# Side-chain swaps in an antibody Fv against a glutaredoxin domain

The target was a glutaredoxin domain-containing protein from Pentapetalae.

Target sequence: MDRVAKLASQKAVVIFSKSSCCMCHAIKRLFYEQGVSPAIYELDEDARGKEMEWALTRLGCKPPVPAVFIGGKFVGSANTILTLQLNGSLKNLLKNAGAIWL

Starting Fv, numbered sequentially along each chain: VH: QVQLLESGGKLVKPGGSLRLSCAASGFTFSDYSMIWIRQAPGKGLEWISYISLLEDPKIYADSLMGRFTISRDNAKNSLYLQMNSLRTEDTAVYYCAREELFVSSSGHLYAELDHWGQGTLVTVSS VL: DIVMTQSPLSLPVTPGEPASISCRSSQSLELSEGNYYLEWYLQKPGQSPQLLIYLASNRASGVPDRFSGSGSGTDFTLKISRVEAEDAGVYYCMQVYELPDTFGGGTKVEIK

A model of the two together, with the target as the first chain:
């Protein structure tokens, strides 16, 4: 948790990811298309990746990647992000975290 | 400081339903995953259900056979357990607990159930 | 679900003597190199359970050094080097390797 919490606070949008994960790439692209440059942490390339995945699972991230933090707060995995995009709430979260402008 | 207070336990007949509540105070409830645990009289602890800070996912012990539903209301700082199709073996003290994640001195992550309520007694009997 | 089996079920102990409690899991609790997601809790009479040991062998804050945990893979042990009267209660192992978490059946330590 401390390593996950520390990394999650570094930018307005942080994504825990695996380089081998197709849905992780789709979510990264979603943010790039919004003009957001998230911090990306690839767990399959990190020595403590299994522990961070364990912690993300216990936070309730299912599947554990992609795990998206906005403004230092855990938001959810891919399905949550897509739902927020479709209902318009994602833009409000990004605006409140200072990641985008109106 | 941190307090968890269960309520709603009472005597019910087999086949009945009951909703337990857990009132939280002294911390930001919406930042924590929450767990229900029960203890039958004279028996050990049994982990029964978990709910994420995001409300989903919800996880249940297989022994519940789909009869219980965990839920939360973050605006009211409250955790709930809806129990249906109650059986005599569901007689127990029911505790709510808060899960906290920590970092060891060597940098490894671990979990602790760091605060528990006092429990509420559910009795299922004819 | 991961099954946790404790032994003995009851352990009467004379004050000042050692005690040993065993816990076995139905599968390995190793997540990463040498780190086993096994915890030990003590429930004293009339109290909520308190964490004693985390990651199989680390004492929680405030836990006396007479308590020690060891083990690997599927076999774990809690030892109390010299039992004191305040150590009476029921000891539980619990795995936090995967949800749903599971407790062992408990070991009641009684002071003779």

All structures and effects on binding described here came from computational prediction, and none was measured at the bench.

## The light chain and the surroundings of target Trp54

Trial 1 swapped light Tyr97 to Leu, which was predicted to stabilize the complex. Both side chains, in CDR-L3, only grazed target Trp54, and elsewhere heavy Ala111 lost its packing against target Arg58. These contacts did not explain the gain. The variant became the working design.

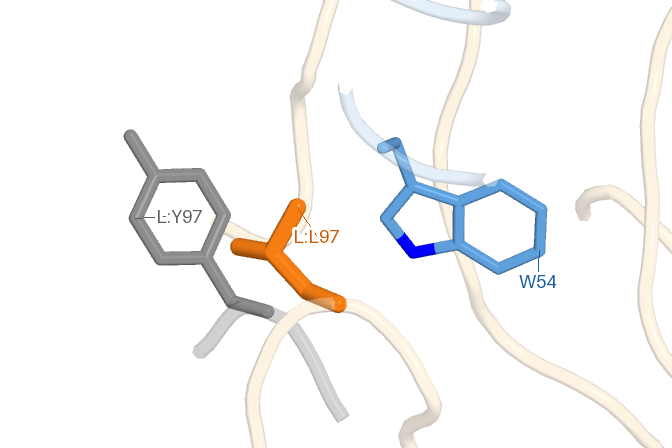
Light Tyr97 to Leu beside target Trp54, with the old side chain gray, the new one orange and the target blue. The close-ups each come from a single predicted structure, whose polar contacts are dashed; the description keeps to bonds found in a majority of the models.

In trial 2, heavy Asp56 to Pro, heavy Tyr110 to Arg, light Leu31 to Phe and light Asp101 to Arg left the Fv a far weaker predicted binder, with no reliable placement on the target. Light Leu31 had rested against target Lys50, Glu51 and Trp54, while both heavy positions had been marginal. Light Asp101 had formed a salt bridge with target Arg58, so reversing its charge plausibly turned attraction into repulsion, though that swap was not isolated. All four were dropped.

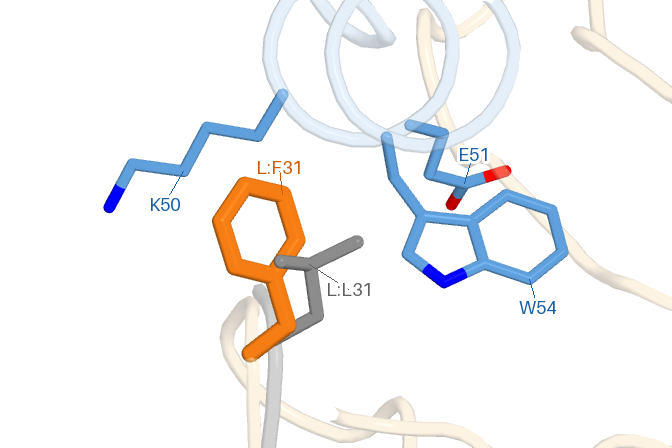
Light Leu31 to Phe, laid onto the earlier pose, with target Lys50, Glu51 and Trp54.

## Around target Arg58, Leu59 and Gly60

Trial 3 combined heavy Thr28 to Val, heavy Leu53 to Ile, heavy Asp56 to Glu and heavy Leu101 to Ile, and predicted binding basically did not move. Heavy Ile53 kept the packing against target Leu59 and Phe74, and heavy positions 28 and 56 stayed peripheral. Heavy Ile101 held target Trp54 and Ala55 and reached Asp2, but gave up Arg58, Leu59 and Val4, including a backbone hydrogen bond to Val4. The interface seemed to absorb these conservative changes, which were not kept.

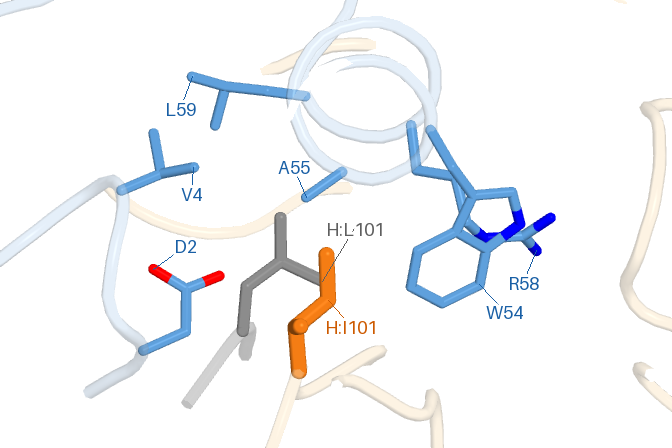
Heavy Leu101 to Ile among target Asp2, Val4, Trp54, Ala55, Arg58 and Leu59.

Trial 4 changed light Leu99 to Phe, and the computed verdict was essentially unchanged binding. Leucine had lain against target Arg58, and the larger ring also reached target Thr57. The wider contact brought no clear benefit, and the working design stayed as it was.

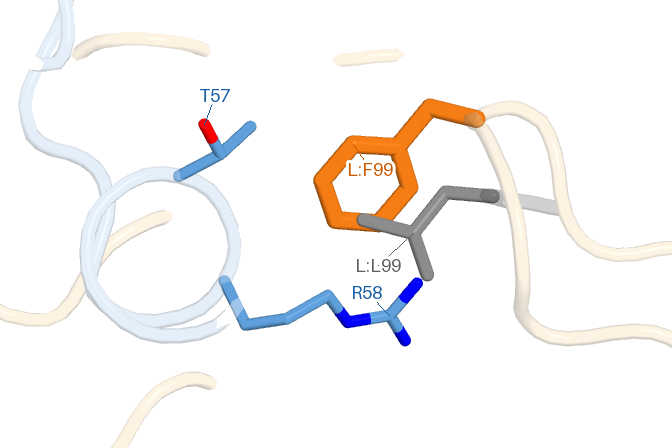
Light Leu99 to Phe with target Thr57 and Arg58.

Trial 5 swapped heavy Tyr50 to Trp, heavy Pro57 to Ala, heavy Gly107 to Tyr and light Leu31 to Glu. The predicted outcome was a greatly destabilized complex, without a trustworthy pose. Heavy Tyr50 had hydrogen-bonded to the backbone of target Arg58, heavy Pro57 had covered target Gly60, and the heavy Gly107 backbone had bonded to target Arg48. Losing the tyrosine hydroxyl could have hurt, as could placing an acid at light 31 beside target Glu51. The set was discarded.

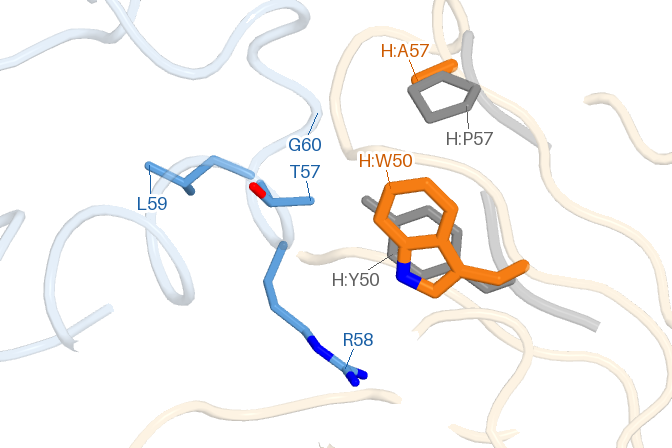
Heavy Tyr50 to Trp and heavy Pro57 to Ala with target Thr57, Arg58, Leu59 and Gly60.

## CDR-H3 and its neighbours along the target helices

In trial 6, heavy Leu109 to Ile and light Val96 to Ile left an about equally good binder in the prediction. Heavy Ile109 preserved the backbone hydrogen bond to target Glu51 and the packing against Glu51, Met52 and Trp54. Light Ile96 kept its backbone bonds to target Trp54 and Arg58 and added packing against Trp54, which also gained a bond from the light Leu97 backbone. Similar aliphatic side chains appeared interchangeable here, and neither swap was adopted in this trial.

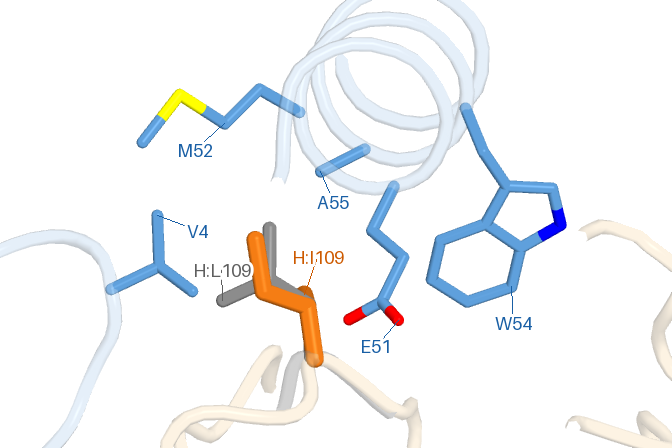
Heavy Leu109 to Ile with target Val4, Glu51, Met52, Trp54 and Ala55.

Trial 7 paired heavy Val103 to Glu with heavy Tyr110 to Val, which pushed predicted binding upward. Heavy Val103 had packed against target Val4 and shared a backbone hydrogen bond with Asp2. The glutamate instead lay against target Asp2, bonded to the Arg3 backbone and formed a salt bridge with Lys6. Heavy Val110 brushed target Trp54, as the tyrosine had, but no longer reached Met1.

Elsewhere, heavy Leu54 met target Val75, light Ser32 bonded to target Glu51, and the light Leu97 backbone bonded to target Trp54. An acid meeting the basic side chains near the target's N-terminus was a plausible source of the gain, but the two swaps were not separated. Both entered the working design.

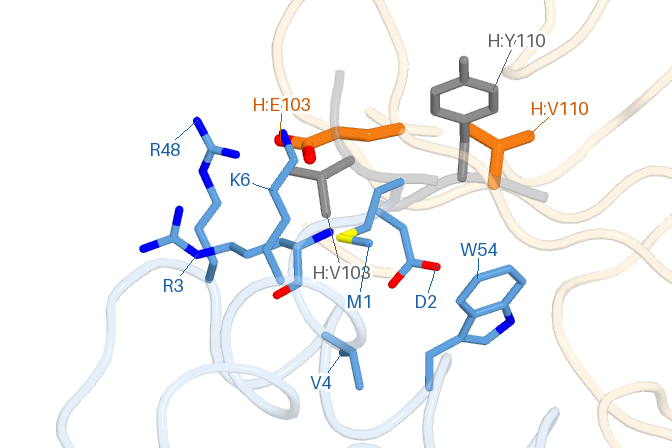
Heavy Val103 to Glu and heavy Tyr110 to Val with target residues including Asp2, Arg3, Val4, Lys6 and Trp54.

Trial 8 took heavy Thr28 to Trp, heavy Leu53 to Tyr, heavy Phe102 to His and heavy Ala111 to Met. The verdict was reduced predicted binding. Heavy Tyr53 kept target Leu59 but lost Phe74, heavy Met111 reached target Arg58 as well as Trp54, and the other two made little or no contact. Hydrogen bonds from heavy Ser33 and Tyr50 to the target backbone at Arg58 and Gly60 disappeared, as did heavy Leu54's packing against target Val75. Added bulk may have disturbed the close fit, and the swaps were dropped.

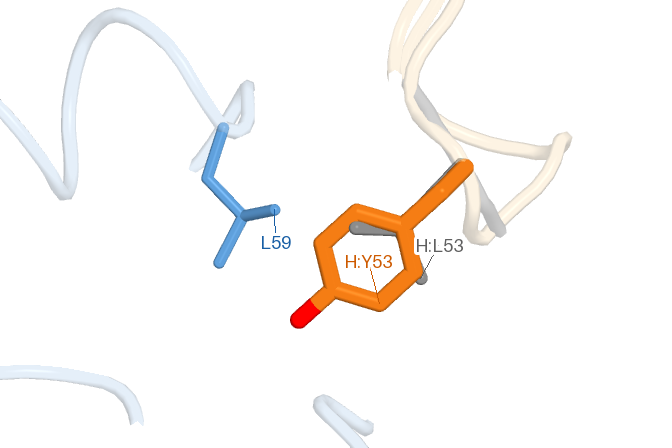
Heavy Leu53 to Tyr beside target Leu59, with the old binder laid onto the new pose.

Trial 9 combined heavy Glu55 to Thr, heavy Leu109 to Ile, light Val96 to Ile and light Leu99 to Phe, and the modelled outcome was a more stable complex. Heavy Ile109 kept target Asp2 and Met52 but traded Glu51 and Trp54 for Arg3 and Ala55. Light Ile96 added packing against target Trp54, and light Phe99 against target Thr57. Heavy position 55 had no consistent target contact before or after.

Three of these swaps had been neutral in trials 4 and 6. The gain could therefore have come from removing the charge at heavy 55, from the combination, or from the CDR-H3 changes made since. All four were carried into the working design.

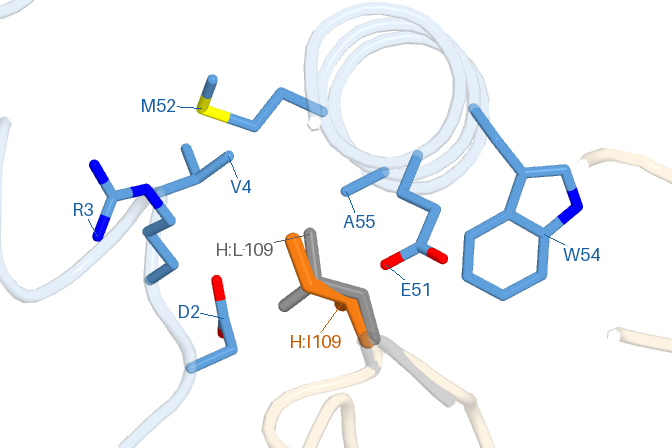
Heavy Leu109 to Ile among target residues including Asp2, Arg3, Glu51, Met52, Trp54 and Ala55.

## Both chains facing target Arg48 to Gly60

In trial 10, heavy Ile35 to Asp and light Tyr37 to His left a weaker predicted binder. Light His37 still lay against target Trp54, though with a smaller, more polar ring. Heavy Asp35 just reached target Arg58, where isoleucine had made no lasting contact. Heavy Ser33 and Ser106 lost their hydrogen bonds to target Arg58 and Arg48, respectively. New salt bridges from heavy Glu103 to target Arg3 and Arg48 evidently did not compensate, and the pair was rejected.

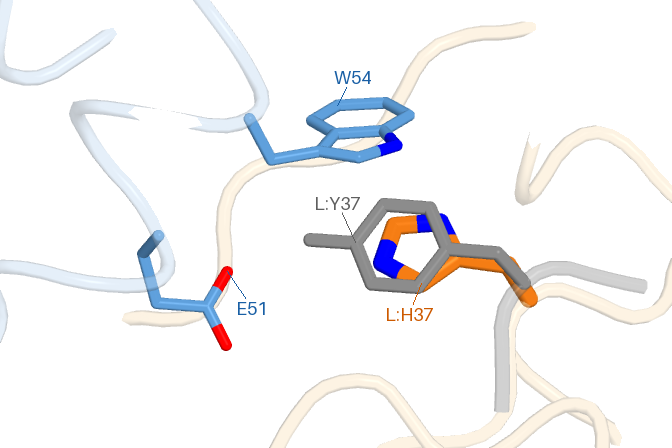
Light Tyr37 to His with target Glu51 and Trp54.

Trial 11 swapped heavy Ser106 to Asp, heavy Ile109 to Lys, light Tyr37 to Phe and light Phe99 to Ser, pushing computed binding sharply downward. Heavy Asp106 kept the backbone bond to target Arg48, and light Phe37 stayed against target Trp54. Light Ser99 lost target Thr57 and scarcely reached Arg58, while heavy Lys109 brought a charge against target Met52, Trp54 and Ala55, albeit with Asp2 and Glu51 alongside. Poorer hydrophobic packing was a reasonable inference. Nothing was kept.

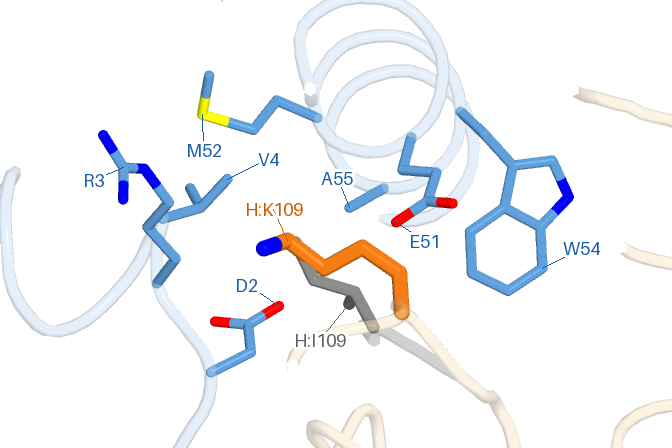
Heavy Ile109 to Lys with target residues including Asp2, Glu51, Met52, Trp54 and Ala55.

Trial 12 changed heavy Ser106 to Arg, and the predicted verdict was about the same binding. The backbone hydrogen bond to target Arg48 faded to a glancing contact, suggesting that this CDR-H3 bond was dispensable. The working design retained serine.

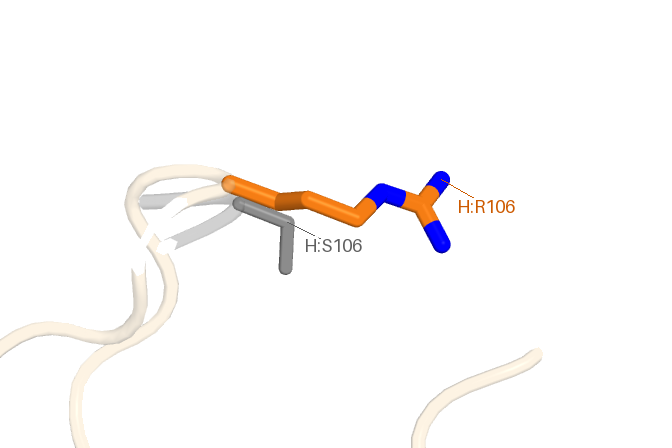
Heavy Ser106 to Arg, with no target residue near enough to be drawn.

Trial 13 swapped heavy Ser52 to Asn, which destabilized the modelled complex. Asparagine preserved this CDR-H2 position's hydrogen bond to the target Leu59 backbone and added packing against Leu59 and Gly60. However, heavy Tyr50 lost its bond to target Gly60, heavy Leu101 came off target Arg58, and light Phe99 came off target Thr57. The larger side chain probably gained its contacts at the expense of the surrounding fit, so serine stayed.

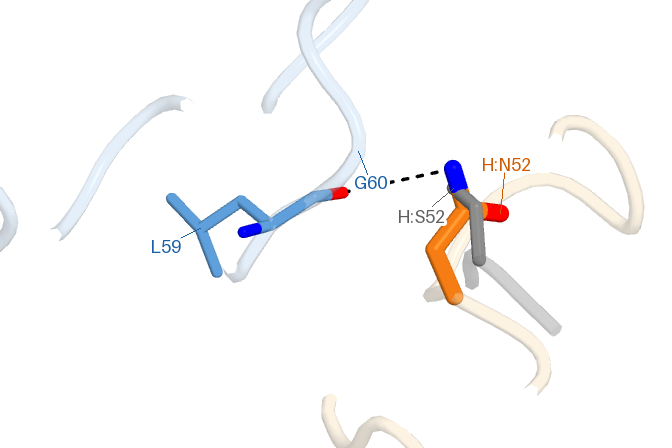
Heavy Ser52 to Asn with target Leu59 and Gly60.

## The CDR-H3 tip and the rim of the site

In trial 14, heavy Asp31 to Tyr, heavy Pro57 to Leu, heavy Gly107 to Val and heavy Ile109 to Asp left a much weaker predicted binder in a shifted pose. Heavy Tyr31 lay against target Met1, and the salt bridge to target Lys73 was gone. Heavy Leu57 only skimmed target Arg58 to Gly60, heavy Val107 and Asp109 disengaged, and heavy Ser33, Tyr50 and Ser52 lost bonds to the target backbone. An acid at heavy 109 may have been repelled by target Asp2 and Glu51, though no single swap could be blamed. All were discarded.

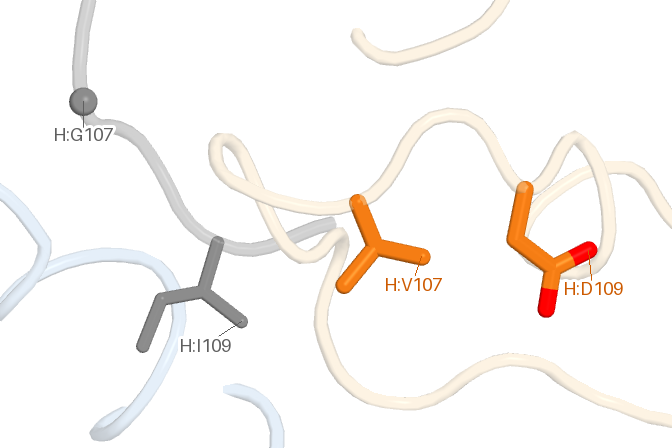
Heavy Ile109 to Asp and heavy Gly107 to Val, with the old binder laid onto the new pose and no target residue near enough to be drawn.

Trial 15 paired heavy Gly107 to Gln with heavy His108 to Val, which basically left predicted binding where it was. The backbone bond from heavy 107 to target Arg48 and the histidine's bond and packing with target Glu51 dwindled to slight contacts, while heavy Ile109 gained target Val4. These polar contacts at the loop tip seemed to matter little, unless the new packing offset their loss. The pair was not adopted.

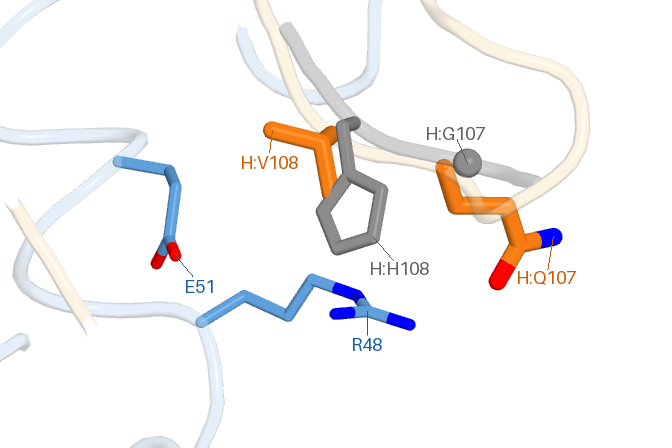
Heavy His108 to Val and heavy Gly107 to Gln with target Arg48 and Glu51.

Trial 16 took heavy Pro57 to Asn and heavy Glu103 to Ile, and the computed verdict was greatly reduced binding. Heavy Asn57 still covered target Gly60 and Lys62. Heavy Ile103 packed against target Met1 and Asp2 but lacked the Arg3 hydrogen bond and the Lys6 salt bridge. In CDR-H2, heavy Ser52 lost its bond to target Leu59, and heavy Leu53 left target Phe74. The missing charge, the loss of proline's rigidity or both could have been responsible. Neither swap was kept.

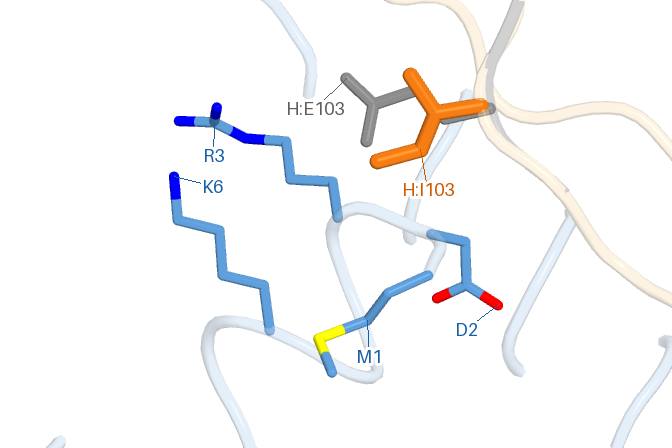
Heavy Glu103 to Ile with target Met1, Asp2, Arg3 and Lys6.

Trial 17 combined heavy Ile109 to Phe, light Leu31 to Tyr, light Leu97 to Phe and light Phe99 to Gln, and was predicted to destabilize the complex severely. Heavy Phe109 spread onto target Val4, Glu51 and Trp54, and light Tyr31 added bonds to the target backbone at Lys50 and Trp54. Light Gln99 traded target Thr57 for a bond to Lys62, while light Phe97 lost its backbone bond to target Trp54. Heavy Ser33 and Tyr50 again lost bonds to the target backbone, suggesting that the new rings disturbed how the Fv sat. The variant was set aside.

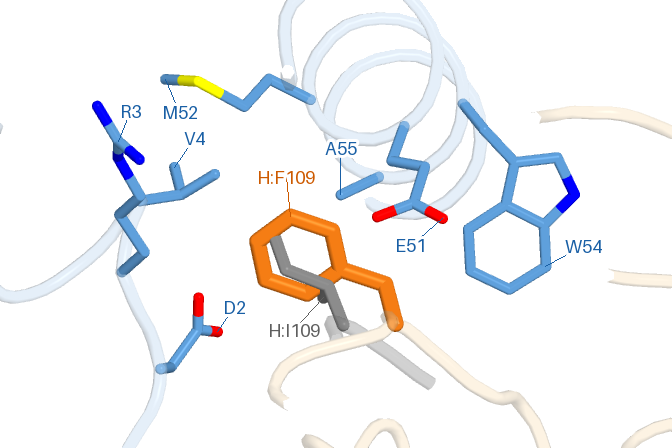
Heavy Ile109 to Phe with target Asp2, Arg3, Val4, Glu51, Met52, Trp54 and Ala55.

## The interface as a whole

The best design was the one from trial 9, predicted to bind far better than the start. It carried heavy Glu55 to Thr, Val103 to Glu, Leu109 to Ile and Tyr110 to Val, with light Val96 to Ile, Tyr97 to Leu and Leu99 to Phe.

Final sequence: VH: QVQLLESGGKLVKPGGSLRLSCAASGFTFSDYSMIWIRQAPGKGLEWISYISLLTDPKIYADSLMGRFTISRDNAKNSLYLQMNSLRTEDTAVYYCAREELFESSSGHIVAELDHWGQGTLVTVSS VL: DIVMTQSPLSLPVTPGEPASISCRSSQSLELSEGNYYLEWYLQKPGQSPQLLIYLASNRASGVPDRFSGSGSGTDFTLKISRVEAEDAGVYYCMQILEFPDTFGGGTKVEIK

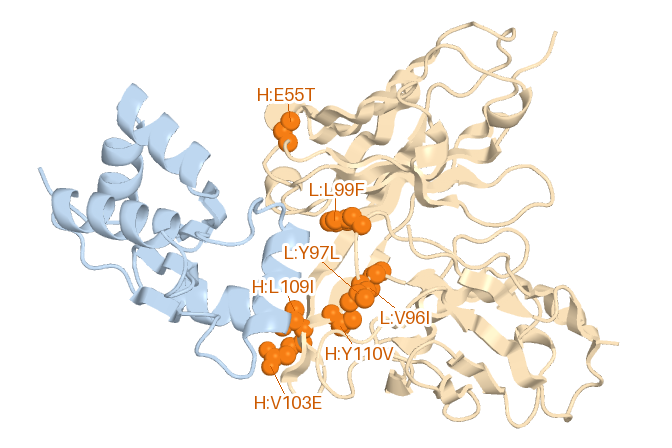
The whole final complex, with the target pale blue, the binder pale orange and the side chains that differ from the start as orange spheres.

The predictions favored a binder built around target Trp54 and Arg58. The tryptophan was enclosed by nonpolar and aromatic side chains at light Leu31, Tyr37 and Ile96 and heavy Ala111. The arginine was paired with two acids, heavy Glu99 and light Asp101, and flanked by heavy Leu101 and light Phe99. Beside it, heavy Ser33, Tyr50 and a small Ser52 bonded to the target backbone from Arg58 to Gly60, and losses there recurred in designs predicted to be weaker.

Farther out, the predictions favored an aliphatic residue at heavy 109 against target Met52, another at heavy 53 against target Leu59 and Phe74, and leucine over tyrosine at light 97. They also favored designs with acids at heavy 103 and 31, facing target Lys6 and Lys73, and proline at heavy 57. Most of these preferences rested on combined swaps. Heavy 106 to 108 tolerated some change. The things to avoid were a charge at heavy 109, a positive residue facing target Arg58, and extra bulk that gained local contacts at the cost of hydrogen bonds to the target backbone.